# Minibinder design against a GCN5-related N-acetyltransferase

A histidine, able both to pack against hydrophobic side chains and to form hydrogen bonds, projected from a helix at the binding site of this Actinomycetes GCN5-related N-acetyltransferase. The binder was a 66-residue protein with three helices and a C-terminal loop.

Target sequence: MTEVSLSDGVIILTPFHRCDAAAHLAGEDADMERWLSGGPGSPERLAAYFQHVQRQWTIAGPLRHFGIHLEAPEPILVGTIDVQFEQPELTEGQANIAYGLYPRWRGRGLVSRAVELVCSYAAAEGANEAIIRTATDNPRSAAVARRCGFEYTGRHPDSDGKPHDWFSRGLRP

Starting binder: SEDALVFSFFDILDAGVSSRALMEDLKDRYERAAAAGSPEAAEYKYRIRVFSRFLREYFGVGDFLR

This is the structural model for those sequences.
């Protein structure tokens, strides 16, 4: 089976995989003790997520989750990015993009590169519009969206009532 | 527990139920229970809250993965 691989010569996006688990858990926080206590990135929840991600890739499901690696002989996991073609708040043709870089890799334009690659991927998969939704107190993510040519379209609550700022970008096939 | 609920969400999605369909089912169950004055309304509201956080953490708003 041929795995999806997206590259711009600086970064390479490959399916987020079980072999990334240790690097992912190590990268989420400078204070590693919280991760060992079973928070959101706990090994058990992460294992369930990797199983789900693998299945989604296998069946060409609505979730496509990538690890972001620096392109090198031994690639370095610097963050993750996913695209999702179906969610409760999305309408037909919209694809949501969510991302994060581990702290030491921020501020180098790496996530903007990943967003561009995923936008091209989403368009090729049939999406007409990319969406980035950010927490209202997350100016770093909002700045990424603006740098990538997304426009602010409003503030909307999710099903739990938590407000998010929505950013949108039209996709060209 | 919240972990057990999270694992059940992965199981349901892995069985092919869309996230929209699952959210709509939870909201429908909540609305019916609330209209009936049933104590189950609180349980369904809780599950909606957990599922919303699940979607934010794993599928669409990446504060967890930054």
């Amino acid at each position: 089976m041929t795995e999806v691989s997206l590259s711009d010569g600086v970064i390479i996006l490959t399916p987020f995989h079980r072999c990334d688990a240790a690097a992912h858990l190590a990268g989420e926080d400078a204070d590693m003790e919280r991760w060992l206590s079973g928070g959101p990135g706990s090994p058990e929840r992460l294992a369930a997520y990797f199983q789900h991600v693998q299945r989604q890739w296998t069946i060409a499901g609505p979730l496509r989750h990538f690890g972001i690696h620096l392109e090198a002989p031994e690639p370095i996991l610097v963050g993750t990015i996913d695209v999702q073609f179906e969610q409760p708040e999305l309408t037909e043709g919209q694809a949501n993009i969510a991302y994060g870089l581990y702290p030491r890799w921020r501020g180098r334009g790496l996530v903007s590169r990943a967003v561009e690659l995923v936008c091209s991927y989403a368009a090729a998969e049939g999406a007409n519009e990319a969406i980035i939704r950010t927490a209202t107190d997350n100016p770093r993510s909002a700045a990424v969206a603006r740098r990538c040519g997304f426009e602010y379209t409003g503030r909307h609550p999710d099903s739990d009532g938590k407000p998010h700022d929505w950013f949108s970008r039209g996709l060209r096939p | 527990s919240e972990d057990a609920l999270v694992f059940s969400f992965f199981d349901i999605l892995d069985a092919g139920v869309s996230s929209r369909a699952l959210m709509e089912d939870l909201k429908d169950r909540y609305e019916r229970a609330a209209a009936a004055g049933s104590p189950e309304a609180a349980e369904y509201k809780y599950r909606i809250r957990v599922f919303s956080r699940f979607l934010r953490e794993y599928f669409g708003v990446g504060d967890f993965l930054r």

All structures and shifts in binding came from computation, not experiment. Binder helix 1 lay against that histidine, target His52, while helices 2 and 3 reached the target loops around Pro88 and Asp160. Each design was compared with its parent, the best design up to that point.

## 1. Phe10→Gln and Phe64→Ala

The design pairing Phe10→Gln with Phe64→Ala ranked far lower than the parent. In binder helix 1, Phe10 had rested against target Ala48, Tyr49 and His52, whereas Phe64 in the terminal loop had no consistent partner. The variant could not be placed reliably. Lost aromatic packing at position 10 seemed the likelier cause, although the mutations were not separated.

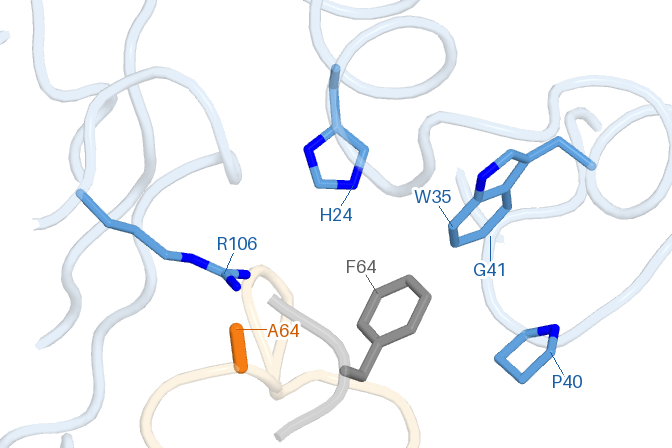
Phe64→Ala overlaid on the parent pose near target Trp35 and Arg106, with the old side chain gray, the new one orange and target residues blue. Here and below, any dashes link polar atoms that lie close in one sampled model; only those that persist from model to model count as bonds in the text.

## 2. Val61→Ile

With Val61→Ile, predicted binding was far weaker. The valine, in the binder's terminal loop, had packed against target Arg133, Thr134 and His164. Isoleucine adds just one methylene group, yet no dependable complex emerged, and the contacts did not explain so large a loss.

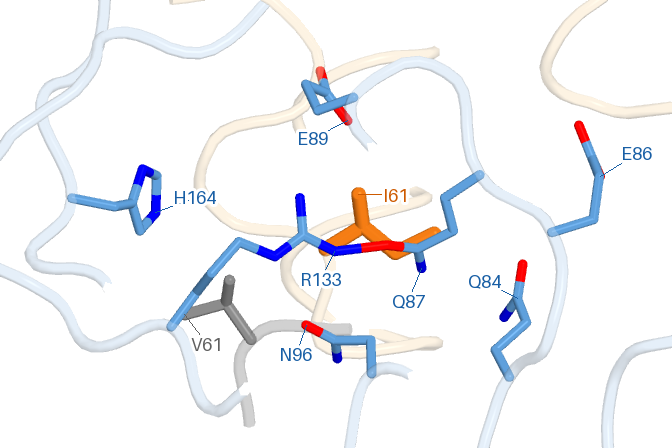
Val61→Ile overlaid on the parent pose near target Asn96, Arg133 and His164.

## 3. Val61→Ala and Arg66→Glu

Together, Val61→Ala and Arg66→Glu left the ranking about level and were not kept. Binder Ala61 only grazed the valine's former partners. At the binder's end, Arg66 had brushed target Tyr99, Gly100 and Leu101, while Glu66 settled against Val144. Binder Arg56 lost its packing with target Lys162, and binder Asp63 its hydrogen bond to Asn138, so gains and losses may have balanced.

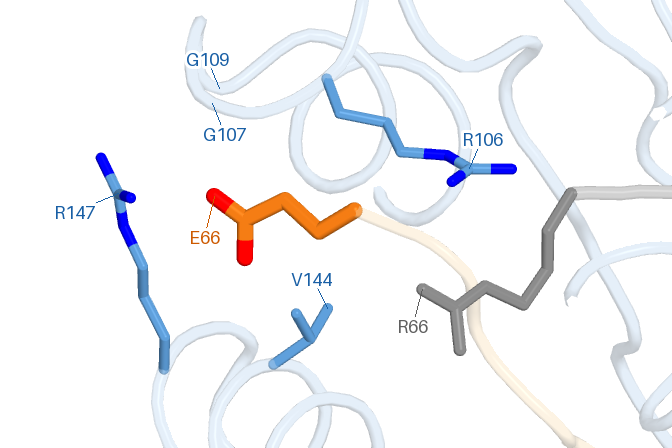
Arg66→Glu near target Arg106, Val144 and Arg147, with the parent overlaid on the new pose.

## 4. Asp3→Tyr

Asp3→Tyr was expected to reduce affinity sharply. Near the start of binder helix 1, the aspartate had formed a salt bridge with target Arg45. The variant had no trustworthy binding mode, plausibly because a bulky neutral ring could not replace that charge pairing.

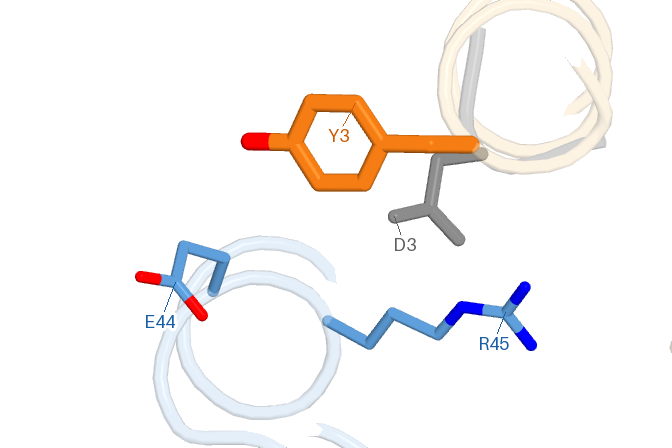
Asp3→Tyr overlaid on the parent pose beside target Glu44 and Arg45.

## 5. Gly62→Pro

Predicted binding was essentially unchanged by Gly62→Pro, and the parent stayed. In the terminal loop, proline packed against target Ala98 and Tyr99, which glycine had only skimmed. Losses elsewhere may have offset this: binder Asp14 gave up its backbone hydrogen bond to target Arg55, binder Arg20 its bond to the Gln87 backbone, and binder Met23 its contact with Pro88.

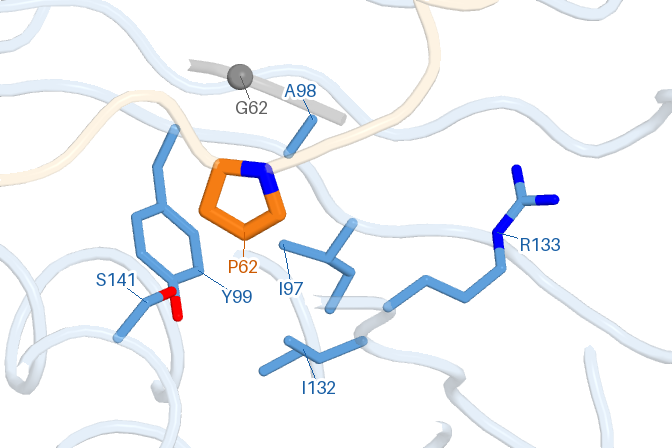
Gly62→Pro beside target Ala98, Tyr99 and Arg133.

## 6. Leu13→Asn

The Leu13→Asn design ranked far lower. Leucine in binder helix 1 had leaned on target His52, and with asparagine the binder's placement became uncertain. A shorter, polar side chain probably covered the histidine ring poorly.

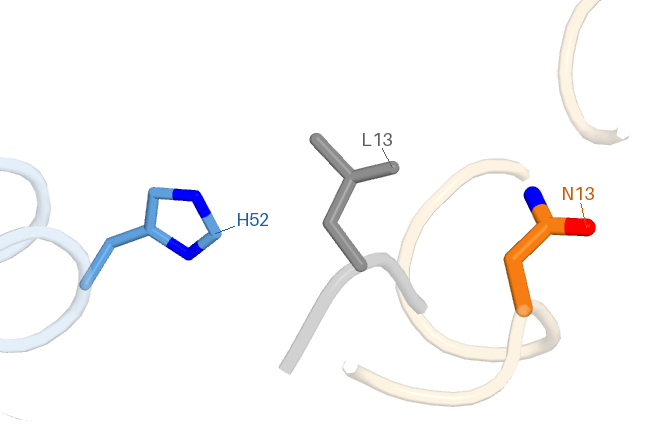
Leu13→Asn overlaid on the parent pose next to target His52.

## 7. Asp14→Tyr

Asp14→Tyr made predicted binding much weaker. This helix 1 aspartate had packed against target His52 and Arg55, hydrogen-bonding to the histidine and, through its backbone, to the arginine. No reliable pose was found for the variant. Tyrosine may have been too large for a spot suited to a compact acid.

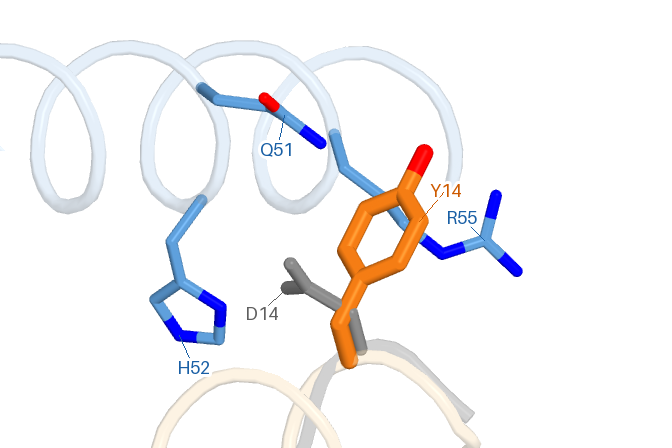
Asp14→Tyr overlaid on the parent pose near target Gln51, His52 and Arg55.

## 8. Asp3→Glu and Phe10→Tyr

A large reduction in affinity was expected from Asp3→Glu with Phe10→Tyr. In the parent, binder Asp3 had paired with target Arg45, and binder Phe10 had fitted against Ala48, Tyr49 and His52. Although charge and aromaticity were preserved, the complex could not be modelled with confidence. The longer acid, the added hydroxyl or both may have upset a close fit along helix 1.

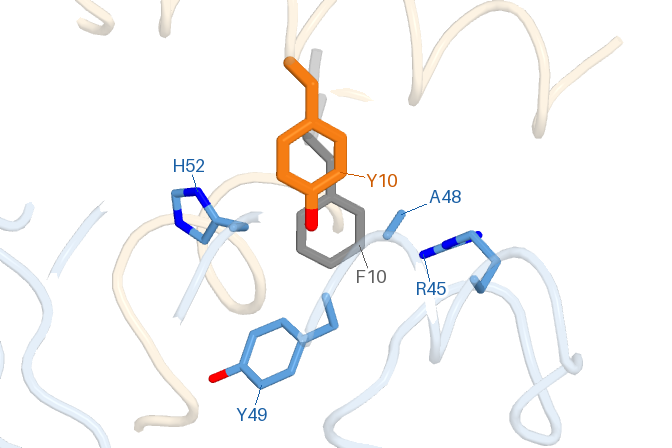
Phe10→Tyr among target Arg45, Ala48, Tyr49 and His52.

## 9. Phe10→His and Ser18→Trp

Combining Phe10→His with Ser18→Trp gave a design that ranked far lower. A more polar ring replaced the phenylalanine beside target Tyr49 and His52. A bulky indole replaced the serine that had touched target Glu86 from the loop after helix 1. With no convincing pose and neither mutation tried alone, either could have been responsible.

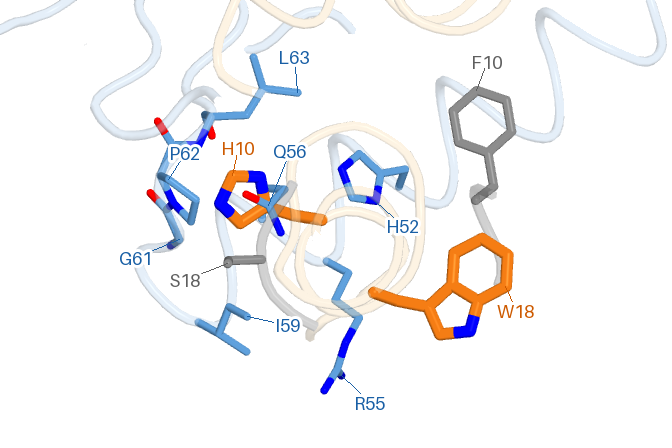
Phe10→His and Ser18→Trp overlaid on the parent pose near target His52, Arg55, Gln56 and Pro62.

## 10. Val61→Tyr

Val61→Tyr was expected to leave affinity about the same and was not carried forward. Tyrosine retained packing with target Arg133 and His164 but not Thr134, while binder Ser52 gained contact with target Ser159. Since a large ring fitted here, size alone was unlikely to explain the isoleucine result.

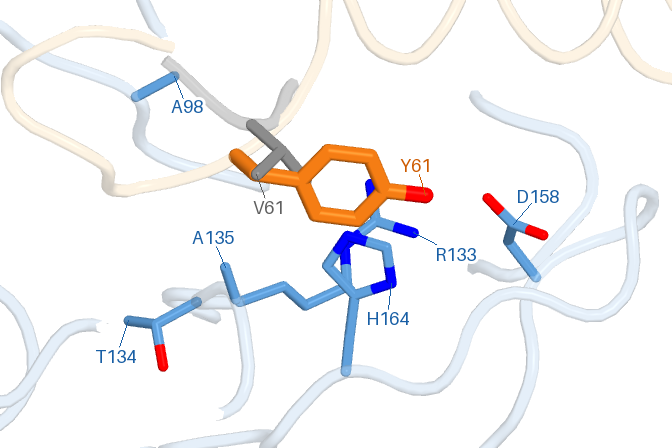
Val61→Tyr beside target Arg133, Thr134 and His164.

## 11. Val61→Tyr and Phe64→Glu

With both Val61→Tyr and Phe64→Glu, the design ranked alongside the parent, which was retained. Binder Tyr61 again lay against target Arg133 and His164. Unlike the loosely placed phenylalanine, Glu64 made a backbone hydrogen bond to target Arg106 and touched Val111, to no evident net benefit.

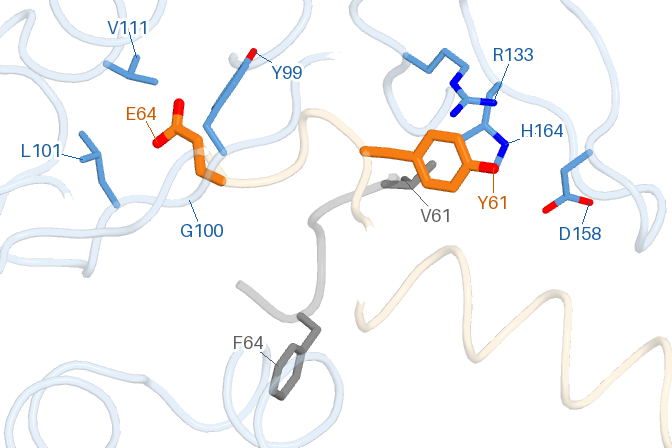
Val61→Tyr and Phe64→Glu near target Tyr99, Val111, Arg133 and His164, with the parent overlaid on the new pose.

## 12. Ser52→Asn

Predicted binding was weaker after Ser52→Asn. In binder helix 3, serine had packed against target Asp160 and hydrogen-bonded to its backbone; asparagine engaged Ser159 instead. The terminal loop gained packing with target Ala135, Tyr99 and Arg106, but binder Met23 lost Pro88 and Ser159, and binder Asp14 lost its backbone bond to Arg55. The longer side chain may have nudged the helices out of place.

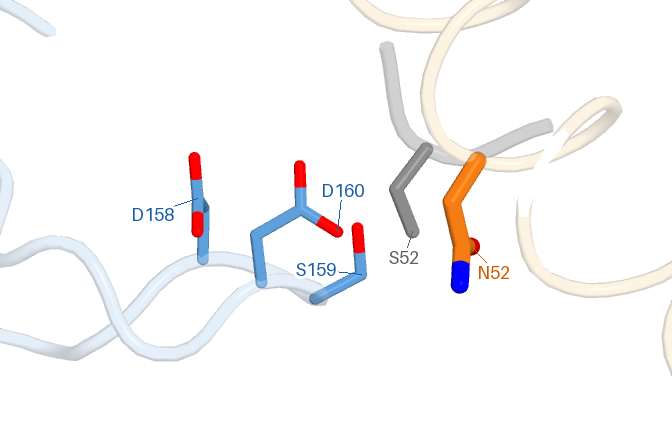
Ser52→Asn beside target Asp158, Ser159 and Asp160.

## 13. Phe59→Trp and Val61→Glu

The design carrying Phe59→Trp and Val61→Glu ranked higher and became the parent. Just past helix 3, binder Phe59 had packed against target Tyr49, His52, Leu63 and Gln84. Tryptophan lay against Pro62 and Gln84, keeping the backbone hydrogen bonds to Gln84 and Gln87. Binder Glu61 exchanged the valine's packing for a hydrogen bond to target His164.

Elsewhere, binder Asp14 traded its backbone bond to target Arg55 for a salt bridge, and binder Ser19 and Phe64 reached target Pro88 and Tyr99, respectively. The broader ring or the new polar contact could have helped, but neither mutation was isolated.

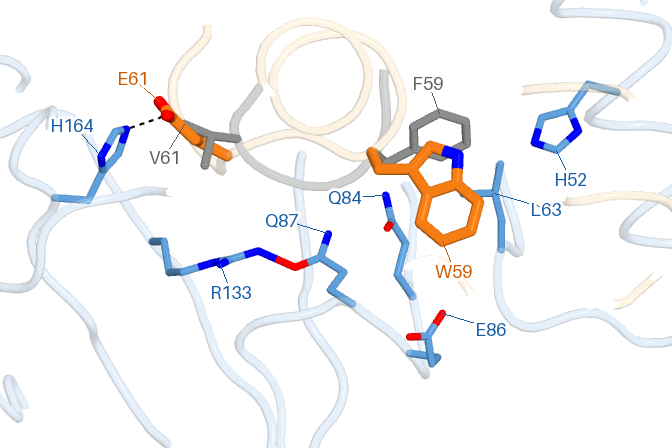
Phe59→Trp and Val61→Glu among target His52, Leu63, Gln84, Gln87 and His164.

## 14. Arg20→Phe

Arg20→Phe was expected to reduce affinity greatly. From binder helix 2, arginine had packed against target Pro88 and hydrogen-bonded to the backbones of Pro88 and Leu90, while its own backbone bonded to Glu86. The variant lacked a credible pose, probably because a phenyl ring cannot donate hydrogen bonds to that loop.

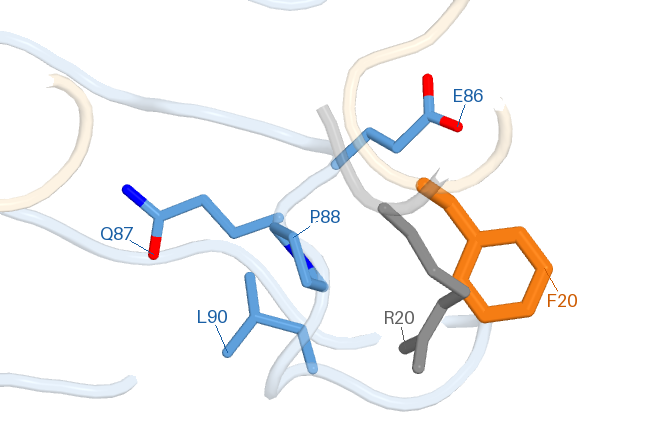
Arg20→Phe beside target Glu86, Gln87, Pro88 and Leu90.

## 15. Glu61→Gln

With Glu61→Gln, predicted binding was stronger, and the mutation was kept. Glutamate had hydrogen-bonded to target His164, whereas glutamine made only glancing contact with Gln87, Glu89 and Arg133. Binder Phe64 also left target Tyr99. These contacts did not account for the gain, though removing a negative charge near target Glu89 may have helped.

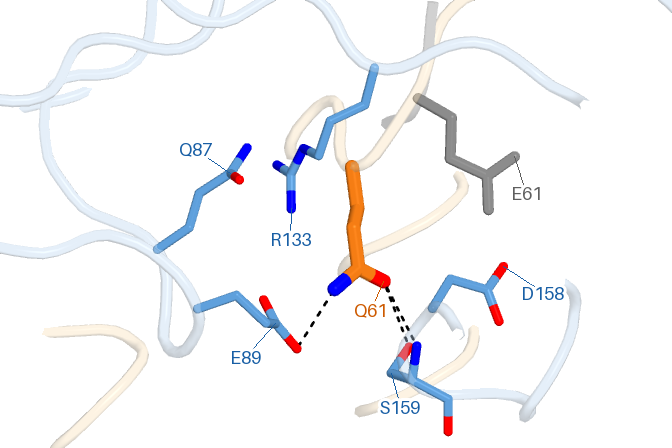
Glu61→Gln near target Gln87, Glu89 and Arg133, with the parent overlaid on the new pose.

## 16. Phe64→Val

Phe64→Val was expected to enhance affinity and was carried forward. In this parent, phenylalanine had rested against target Trp35 and Leu36. Valine instead packed against Ala98 and Tyr99 and formed a backbone hydrogen bond to Asn138. Binder Gln61 gained packing and a hydrogen bond with target Gln87, and binder Arg56 bonded to Ser159. The smaller side chain may have let the loop settle along the target strand.

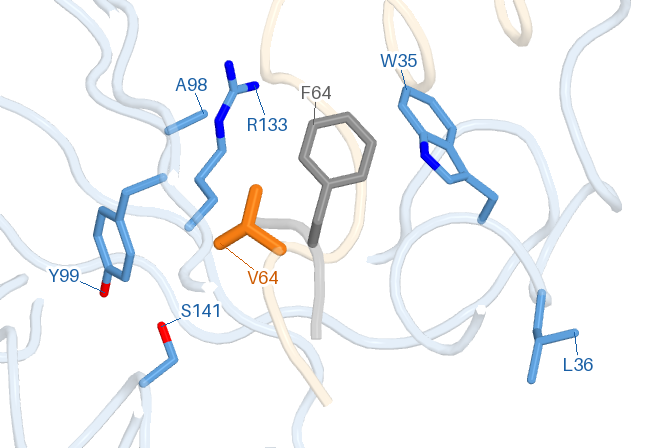
Phe64→Val among target Trp35, Leu36, Ala98 and Tyr99.

## The final design and what the target favored

Design 16 was the best overall, carrying Phe59→Trp, Val61→Gln and Phe64→Val. It ranked far higher than the starting binder, and its interface was predicted with confidence.

Final binder: SEDALVFSFFDILDAGVSSRALMEDLKDRYERAAAAGSPEAAEYKYRIRVFSRFLREYWGQGDVLR

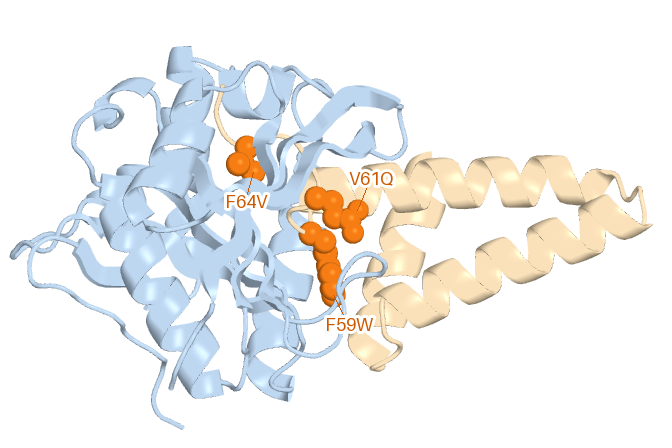
The final complex, with the target pale blue, the binder pale orange and side chains that differ from the start as orange spheres.

The predictions favored keeping the binder's helical contacts. In helix 1, that meant acids at positions 2 and 3 facing target Arg45, with hydrophobic Phe10 and Leu13 and a compact Asp14 around target His52. Support for Phe10 came only from paired mutations. Position 20 suited a hydrogen-bond donor such as arginine for the target's Pro88 loop, and position 52 suited serine over asparagine.

In the terminal loop, the favored combination was a large aromatic at position 59, a neutral amide at 61 near target Gln87, and a small hydrophobic residue at 64 against target Ala98 and Tyr99. The predictions argued against aromatic replacements for binder Asp3, Asp14 or Arg20, a short polar residue at position 13, and isoleucine at 61.